# Strand pairing and side-chain fit in a minibinder against GrpB

An isoleucine on a β-strand of GrpB, a protein from Bacillota, sits at the centre of this site, where both a strand and a helix of a 63-residue minibinder meet it. Every statement about binding below comes from a computed assessment of a modelled structure, and nothing is measured.

Target sequence: MPGLCAKPIIDILLVVKDSADESAYVPDLEEDGYTLRIREPDWFQHRLFKGPDTDINLHVFSKGSSEIDRMLRFRNWLRINHSDRDKYANVKRNLAHRKWKHVQDYADAKGSIVQEIMGRANVVNEKKG

Starting binder: MRERGYVLRAETRRGYDVIASFDDDDDLFEVRVVDARTGRVVARYLVKSLKEALRVILAWARR

Predicted starting complex, target first:
Amino acid sequence: MPGLCAKPIIDILLVVKDSADESAYVPDLEEDGYTLRIREPDWFQHRLFKGPDTDINLHVFSKGSSEIDRMLRFRNWLRINHSDRDKYANVKRNLAHRKWKHVQDYADAKGSIVQEIMGRANVVNEKKG
Amino acid sequence: MRERGYVLRAETRRGYDVIASFDDDDDLFEVRVVDARTGRVVARYLVKSLKEALRVILAWARR
Repeated sequence: MPGLCAKPIIDILLVVKDSADESAYVPDLEEDGYTLRIREPDWFQHRLFKGPDTDINLHVFSKGSSEIDRMLRFRNWLRINHSDRDKYANVKRNLAHRKWKHVQDYADAKGSIVQEIMGRANVVNEKKG
Repeated sequence: MRERGYVLRAETRRGYDVIASFDDDDDLFEVRVVDARTGRVVARYLVKSLKEALRVILAWARR
């Protein structure tokens, strides 16, 4: 693997009782060197921390948030659908070879394949339920 | 982090899921490392704090 690729981003999901109740978890995270960088009260009360290393994104959501379910459905789908797993892996590999000025541009480019795969996963779930 | 039902999750580059859950009854995080393809638990840790749980998650995520 060439050393010119951007560092891999480690995405950690933290689920708490109520992510809007910042006093319950923010001091502990800041003590550990995590920095609250994004607060999105209008989007599932999401919080984003950067870890003590810049390659860590820690995402905080409230228990019961539908975004948690979406992320878990995506992962479960890729576990059982080898075609979409391989497709997703290939897209990620191709994106990792490109040079990105901003992390959001990488996230936006990756979002297209995620939406495509989720479209297939949602159709199957609807037929089952 | 004094509430029940906390879940920490990260995927590793080698196809493992690292899942930490907190049990209020024991005041401990259980961190399980699961082979995503087989569902087998390949490592298990009991730690006392969110800080320690995150350290385990990151150690595995960076492998």

That isoleucine is target I12. The binder's first strand pairs with the target backbone, V7 with target V15 and R9 with target L13, while binder Y6, L8 and A10 rest on target V16, L14 and I12. The binder helix lays L54, I57, L58 and A61 over a hydrophobic patch around I12. At the margins, binder D17 forms salt bridges with target R75 and R79, and binder R62 with target D53 and D55.

Each round makes replacements in the parent sequence, meaning the best binder so far.

## Round 1: R9Y/A10K/R13Y

Predicted binding is greatly reduced, and the variant cannot be placed reliably. In the parent, binder R9 lies against target L72 and R75, A10 meets target I12, and loop residue R13 grazes target P8. A charged lysine facing the isoleucine is a plausible problem, though the tyrosines may contribute.

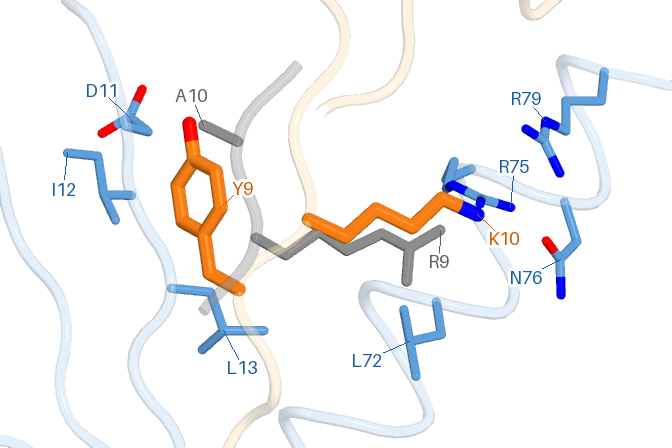
R9Y/A10K overlaid on the parent pose, with old side chains gray, new ones orange, and target residues including I12, L72 and R75 blue. Here and below, any dashes link polar atoms that lie close in one sampled model; the text counts only contacts that most of the models share.

## Round 2: R37H/L54D/R62Q

The result is a large predicted loss, with no dependable binding geometry. Binder L54 normally nestles against target I12, Y34 and L58, where an aspartate would probably pay heavily for leaving water. R62Q also removes the charge that pairs with target D53 and D55. Binder R37, in a loop, has no lasting contact to lose.

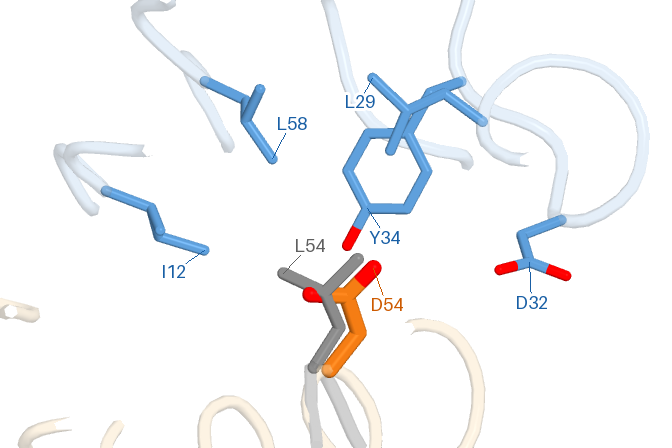
L54D overlaid on the parent pose, among target I12, Y34 and L58.

## Round 3: L8Q/I57M/L58A

Computed binding goes down sharply, and no reliable complex emerges. Binder L8 covers target L14 in the parent, while helix residues I57 and L58 share target I12, the latter also reaching I10 and I56. A polar glutamine and a short alanine likely thin this hydrophobic cover from both strand and helix.

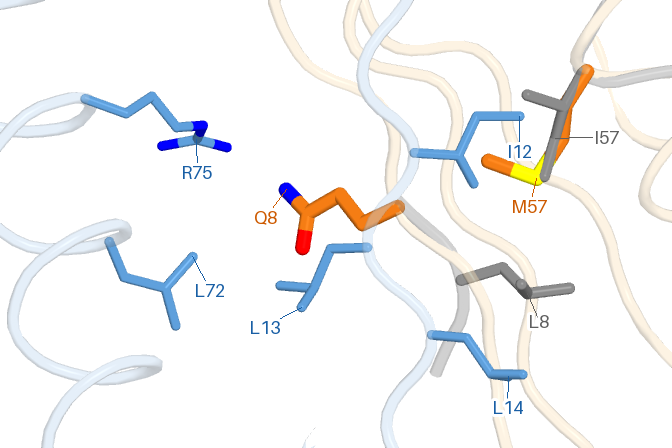
L8Q/I57M superimposed on the parent pose, near target I12 and L14.

## Round 4: R9M/A10T

Predicted binding is improved. Binder M9 keeps the backbone hydrogen bond to target L13 and lies against L13 and L72, without the arginine's positive charge beside target R75 and R79. Binder T10 retains contact with target I12 and adds a hydrogen bond to the D11 backbone. Nearby, binder E11 gains a salt bridge to target R79.

Relief of repulsion and threonine's suitability for strands may both help. The pair is carried forward in the parent sequence.

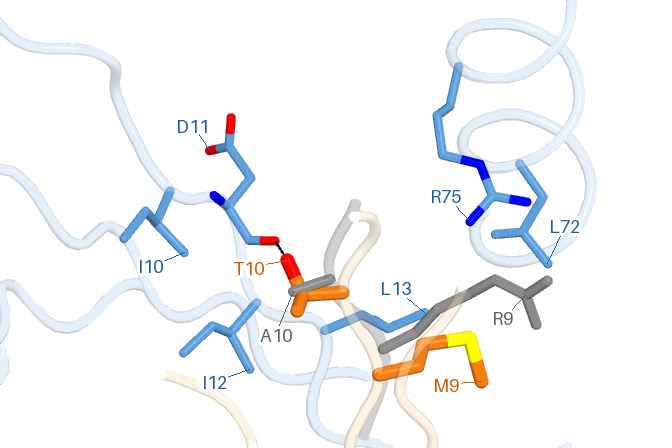
R9M/A10T beside target D11, I12, L13 and L72.

## Round 5: E3Q/L8F/A36S

The modelled interface deteriorates. Binder F8 only brushes target I12 and L13, whereas leucine sits on L14, suggesting that the ring fits poorly. In the binder loops, Q3 and S36 keep just faint contact with target K17 and R79, respectively. Binder E11 also loses its bridge to R79, and binder L58 leaves target I10.

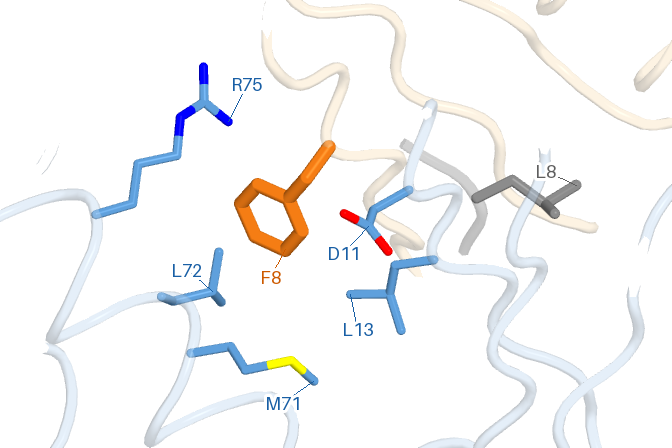
L8F near target L13 and L72, with the parent overlaid on the new pose.

## Round 6: L58M/A61E/R62Q

These helix replacements are expected to reduce affinity severely, and the variant has no trustworthy placement. A61E puts a charge where alanine meets target I10, L58M reshapes the contact with target I10, I12 and I56, and R62Q again removes the partner of target D53 and D55. Any of them could be responsible.

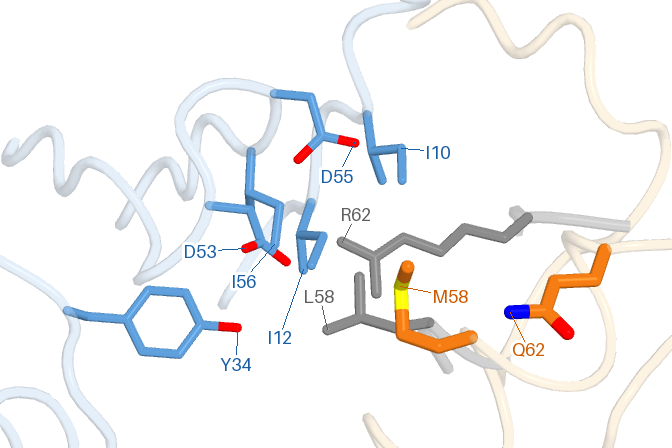
L58M/R62Q overlaid on the parent pose, facing target I10, D53, D55 and I56.

## Round 7: Y6R/L8I/A36P

Computed binding goes down. Binder I8 still contacts target L14, and P36 still contacts target R79. The clearest difference is in the loop before the first strand, where binder R6 trades tyrosine's contact with target V16 for a hydrogen bond to the A24 backbone. That bond may not repay the lost packing.

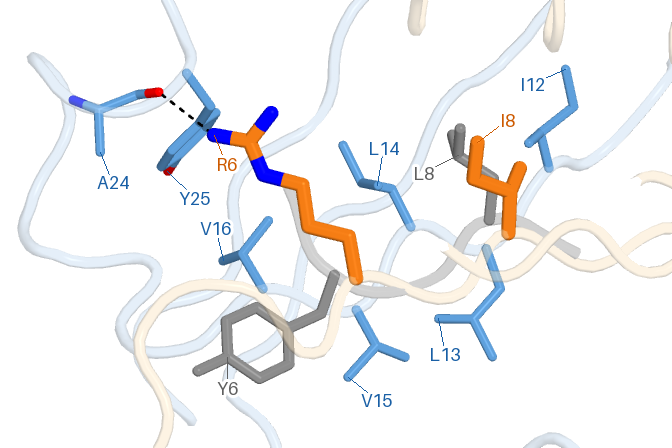
Y6R/L8I with target L14, V16 and A24.

## Round 8: E11D/K51Y

A predicted loss follows, and the binder shifts. Binder E11 reaches target R75 and R79, but the shorter D11 merely grazes target I9, so charge alone appears insufficient. Binder Y51 stays against target D32 and L50 picks up target L14, yet binder V7, M9 and T10 all lose their hydrogen bonds to the target strand.

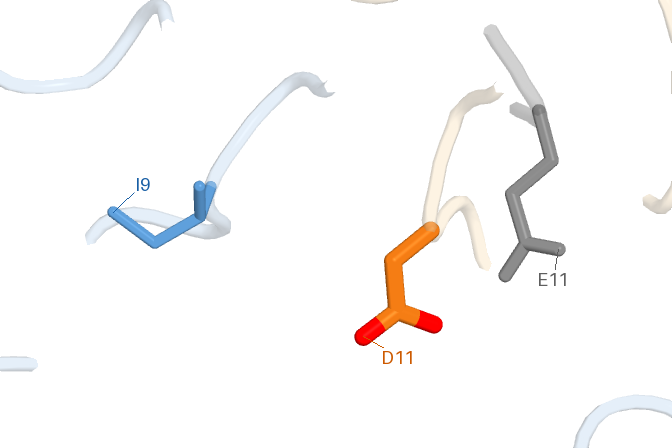
E11D near target I9, with the parent overlaid on the new pose.

## Round 9: E3Q/R4E/D17Y

Predicted binding is reduced. On the binder's second strand, Y17 leans on target R75 and hydrogen-bonds to R79, replacing the aspartate's salt bridge. Binder Q3 loses contact with target K17, while position 4 stays out of the interface. Weaker charge pairing is a possible cause.

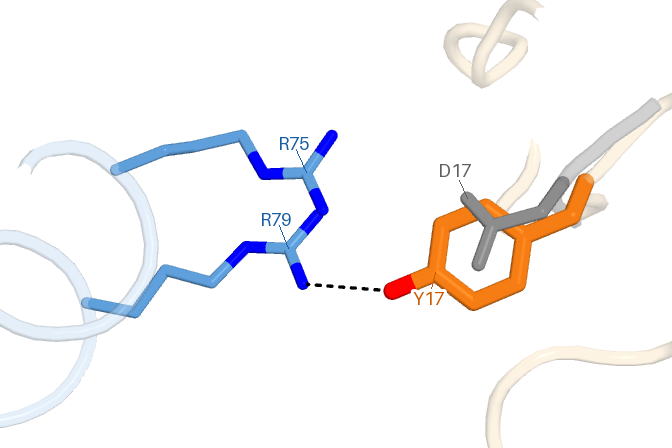
D17Y beside target R75 and R79.

## Round 10: E3R/Y6F/E11K

This combination is expected to reduce affinity. Binder K11 rests on target N76 instead of pairing with R75 and R79, and binder D17 loses its R79 bridge too, consistent with a positive charge being unwelcome there. Binder F6 preserves contact with target V16, while R3 no longer meets target K17.

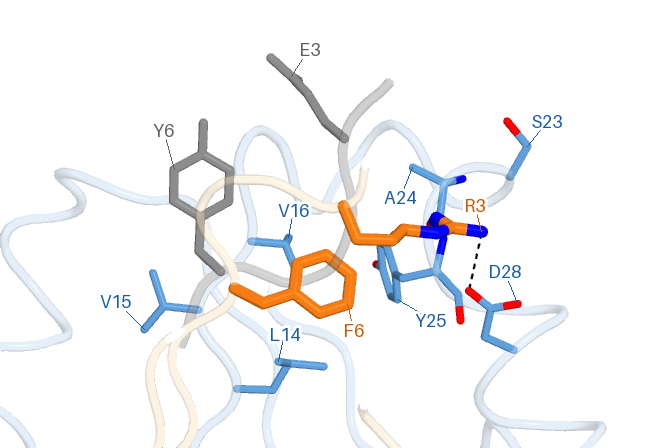
E3R/Y6F with target V16, Y25 and D28.

## Round 11: Y6A/V7I/L50K

Computed binding falls. Binder A6 gives up tyrosine's packing on target V16 and only skims L14 and V15, a likely cost of removing the ring. Binder I7 maintains the backbone bond to target V15, and K50, like leucine, scarcely reaches target L29. Binder M9 also slips off target L72.

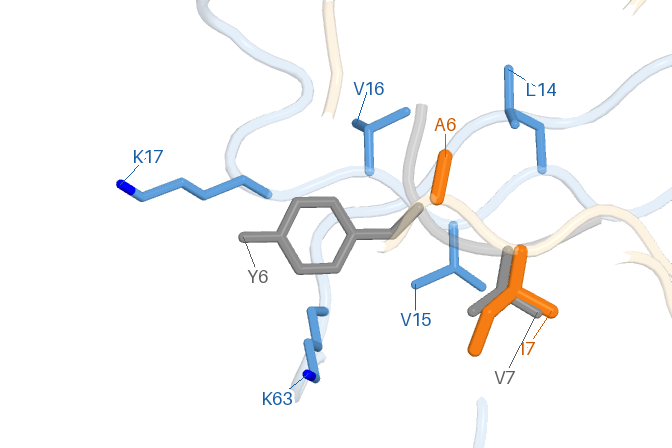
Y6A/V7I along target L14, V15 and V16.

## Round 12: L8I/R13L/L54Y

The modelled interface deteriorates badly, leaving no credible pose. Binder I8 can contact target L14, as round 7 shows, and binder R13 has only a glancing contact with target P8. Suspicion therefore falls on L54Y, whose ring may be too bulky for the space beside target I12 and Y34.

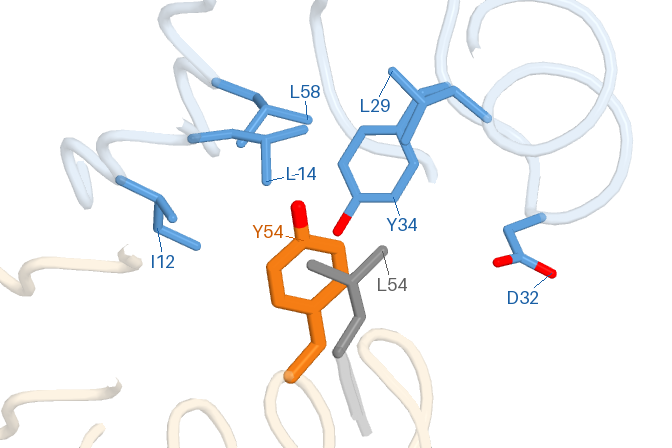
L54Y among target I12, L29, Y34 and L58.

## Round 13: R4I/Y6W

Predicted binding is strongly reduced. Binder W6 settles on target L14 instead of V16, and I4 lightly touches target V15, V16 and K63, where arginine has no stable contact. These modest contact changes do not explain the size of the loss.

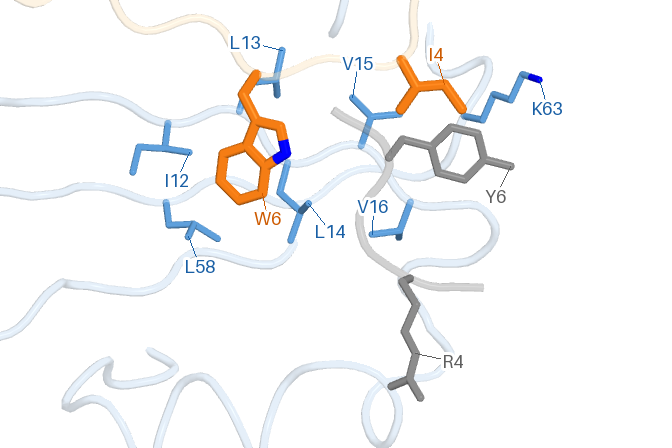
R4I/Y6W near target L14, V16 and K63, with the parent overlaid on the new pose.

## Round 14: G5I/D17W/I57L

Predicted binding is essentially unchanged. Binder W17 lies against target R75 and R79, perhaps offsetting the R79 salt bridges lost from binder D17 and E11. Binder L57 keeps the contact with target I12, and I5 only skims the target strand. The round 4 design remains the parent sequence.

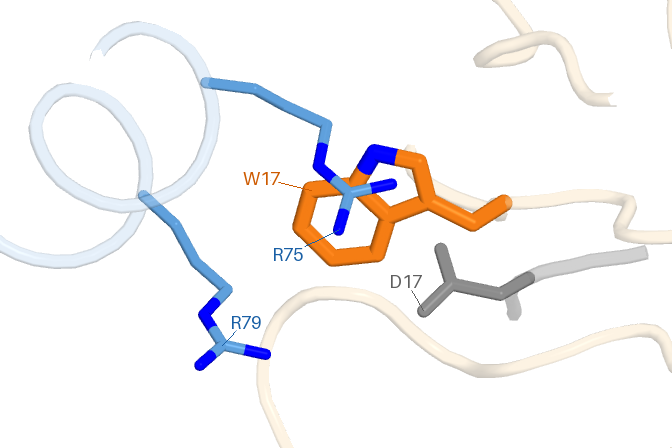
D17W with target R75 and R79.

## Round 15: Y6F/L50Y/K51E

The predicted loss is large. Binder E51 still touches target D32 but brings negative charge close to D28, so repulsion probably contributes. Binder Y50 reaches target L14, and F6 moves from target V16 to V15, making a backbone hydrogen bond there. The bridge from binder E11 to target R79 disappears.

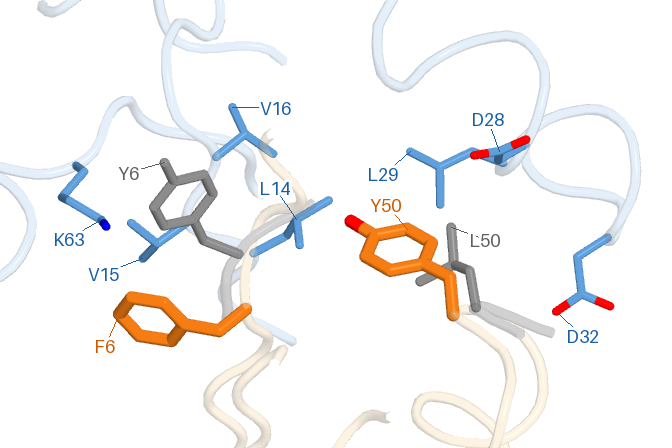
Y6F/L50Y with target L14, V15, V16 and L29.

## Round 16: Y6W/D27G/L58I

The modelled interface improves. Binder W6 now spans target L14, V16, Y25 and D28, its broad ring linking the target's strand and helix. Binder I58 holds target I12 and I56 but releases I10, and binder M9 leaves target L72. Position 27, on the binder's third strand, has no stable contact before or after.

The tryptophan's wider reach is an attractive explanation, but the same replacement accompanies a large predicted loss in round 13, so any benefit seems to depend on context. All three replacements enter the parent sequence.

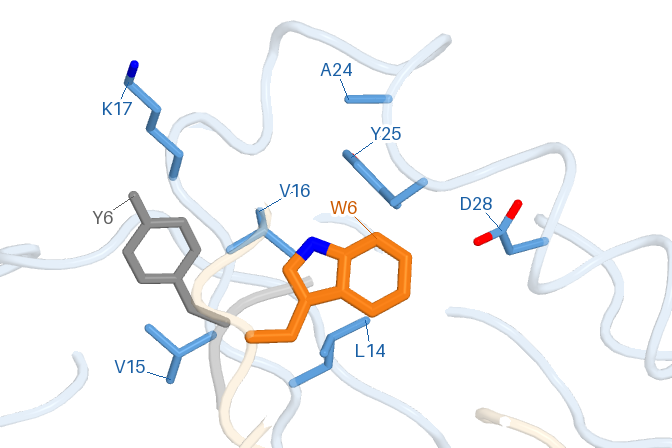
Y6W among target L14, V16, Y25 and D28.

## Round 17: W6Y/M9E/I57V

Computed binding goes down steeply. Binder Y6 contacts target V15 and its backbone, abandoning the surface covered by tryptophan. Binder E9 gains salt bridges to target R75 and R79 but loses the backbone bond to L13, while binder E11 loses its R79 bridge. Binder V57 still meets target I12, and K51 loses a backbone hydrogen bond to target D32. The new charge pairs apparently cannot compensate for the lost packing and strand pairing.

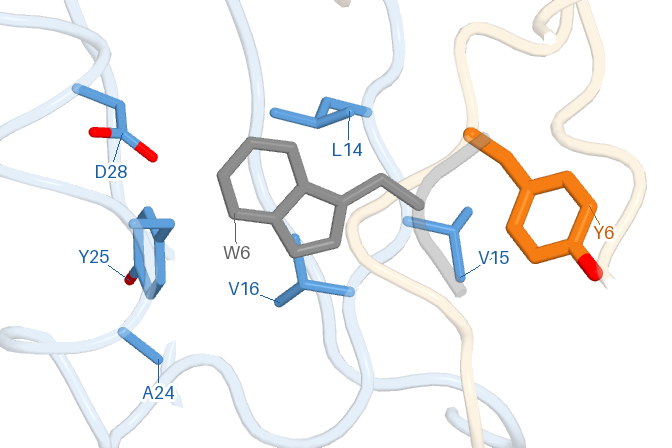
W6Y beside target V15, V16, Y25 and D28.

## Round 18: E3H/E30A/K51R

These replacements bring a predicted gain. Binder R51 keeps lysine's contacts with target D32, adding a salt bridge to it and a hydrogen bond to the E31 backbone. Binder H3 hydrogen-bonds to target D28, and neighbouring binder R2 gains a salt bridge there. Binder position 30 stays out of the interface, and L50 loses contact with target L29.

Removing glutamates while adding hydrogen-bond donors plausibly suits this acidic target helix, though the contributions are not separated. All three are kept.

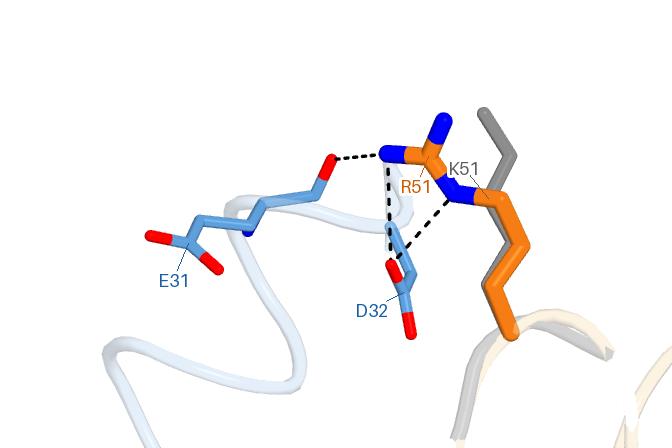
K51R beside target E31 and D32.

## The resulting design

The best design is the round 18 variant, which carries E3H/Y6W/R9M/A10T/D27G/E30A/K51R/L58I. Its interface is confidently modelled, and its predicted binding is greatly improved over the start.

Final binder: MRHRGWVLMTETRRGYDVIASFDDDDGLFAVRVVDARTGRVVARYLVKSLREALRVIIAWARR

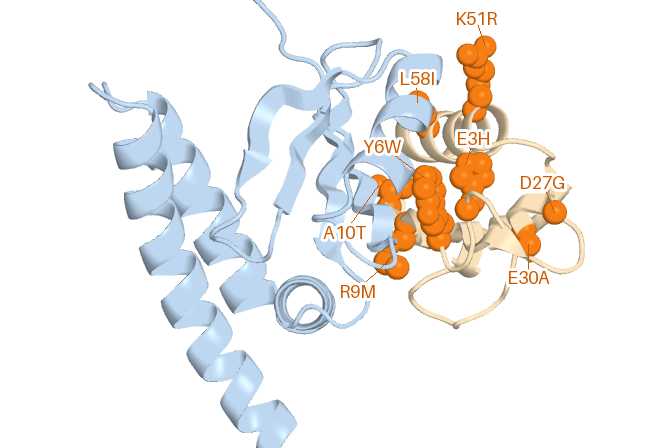
The whole final complex, with the target pale blue, the binder pale orange, and side chains that differ from the start as orange spheres.

## What GrpB wants from a binder

The predictions favor a binder strand whose positions 7, 9 and 10 hydrogen-bond to the backbone of target V15, L13 and D11. Methionine at 9 with threonine at 10 fares best among the combinations tried, alongside a leucine at 8 covering target L14.

Around target I12, they favor aliphatic side chains at binder positions 54, 57 and 58, with alanine at 61. Binder position 6 suits an aromatic ring, particularly tryptophan when it can reach from target V16 to Y25.

At the margins, the models prefer complementary charge: binder E11 and D17 toward target R75 and R79, binder R2 and R51 toward target D28 and D32, and binder R62 toward target D53 and D55. A polar histidine at binder position 3 also engages target D28.

Because replacements come in groups, the warnings are inferences. The predictions argue against charge or excess bulk in the hydrophobic centre, a shortened or positive side chain at binder position 11, an acid at 51, and salt bridges gained at the expense of backbone pairing.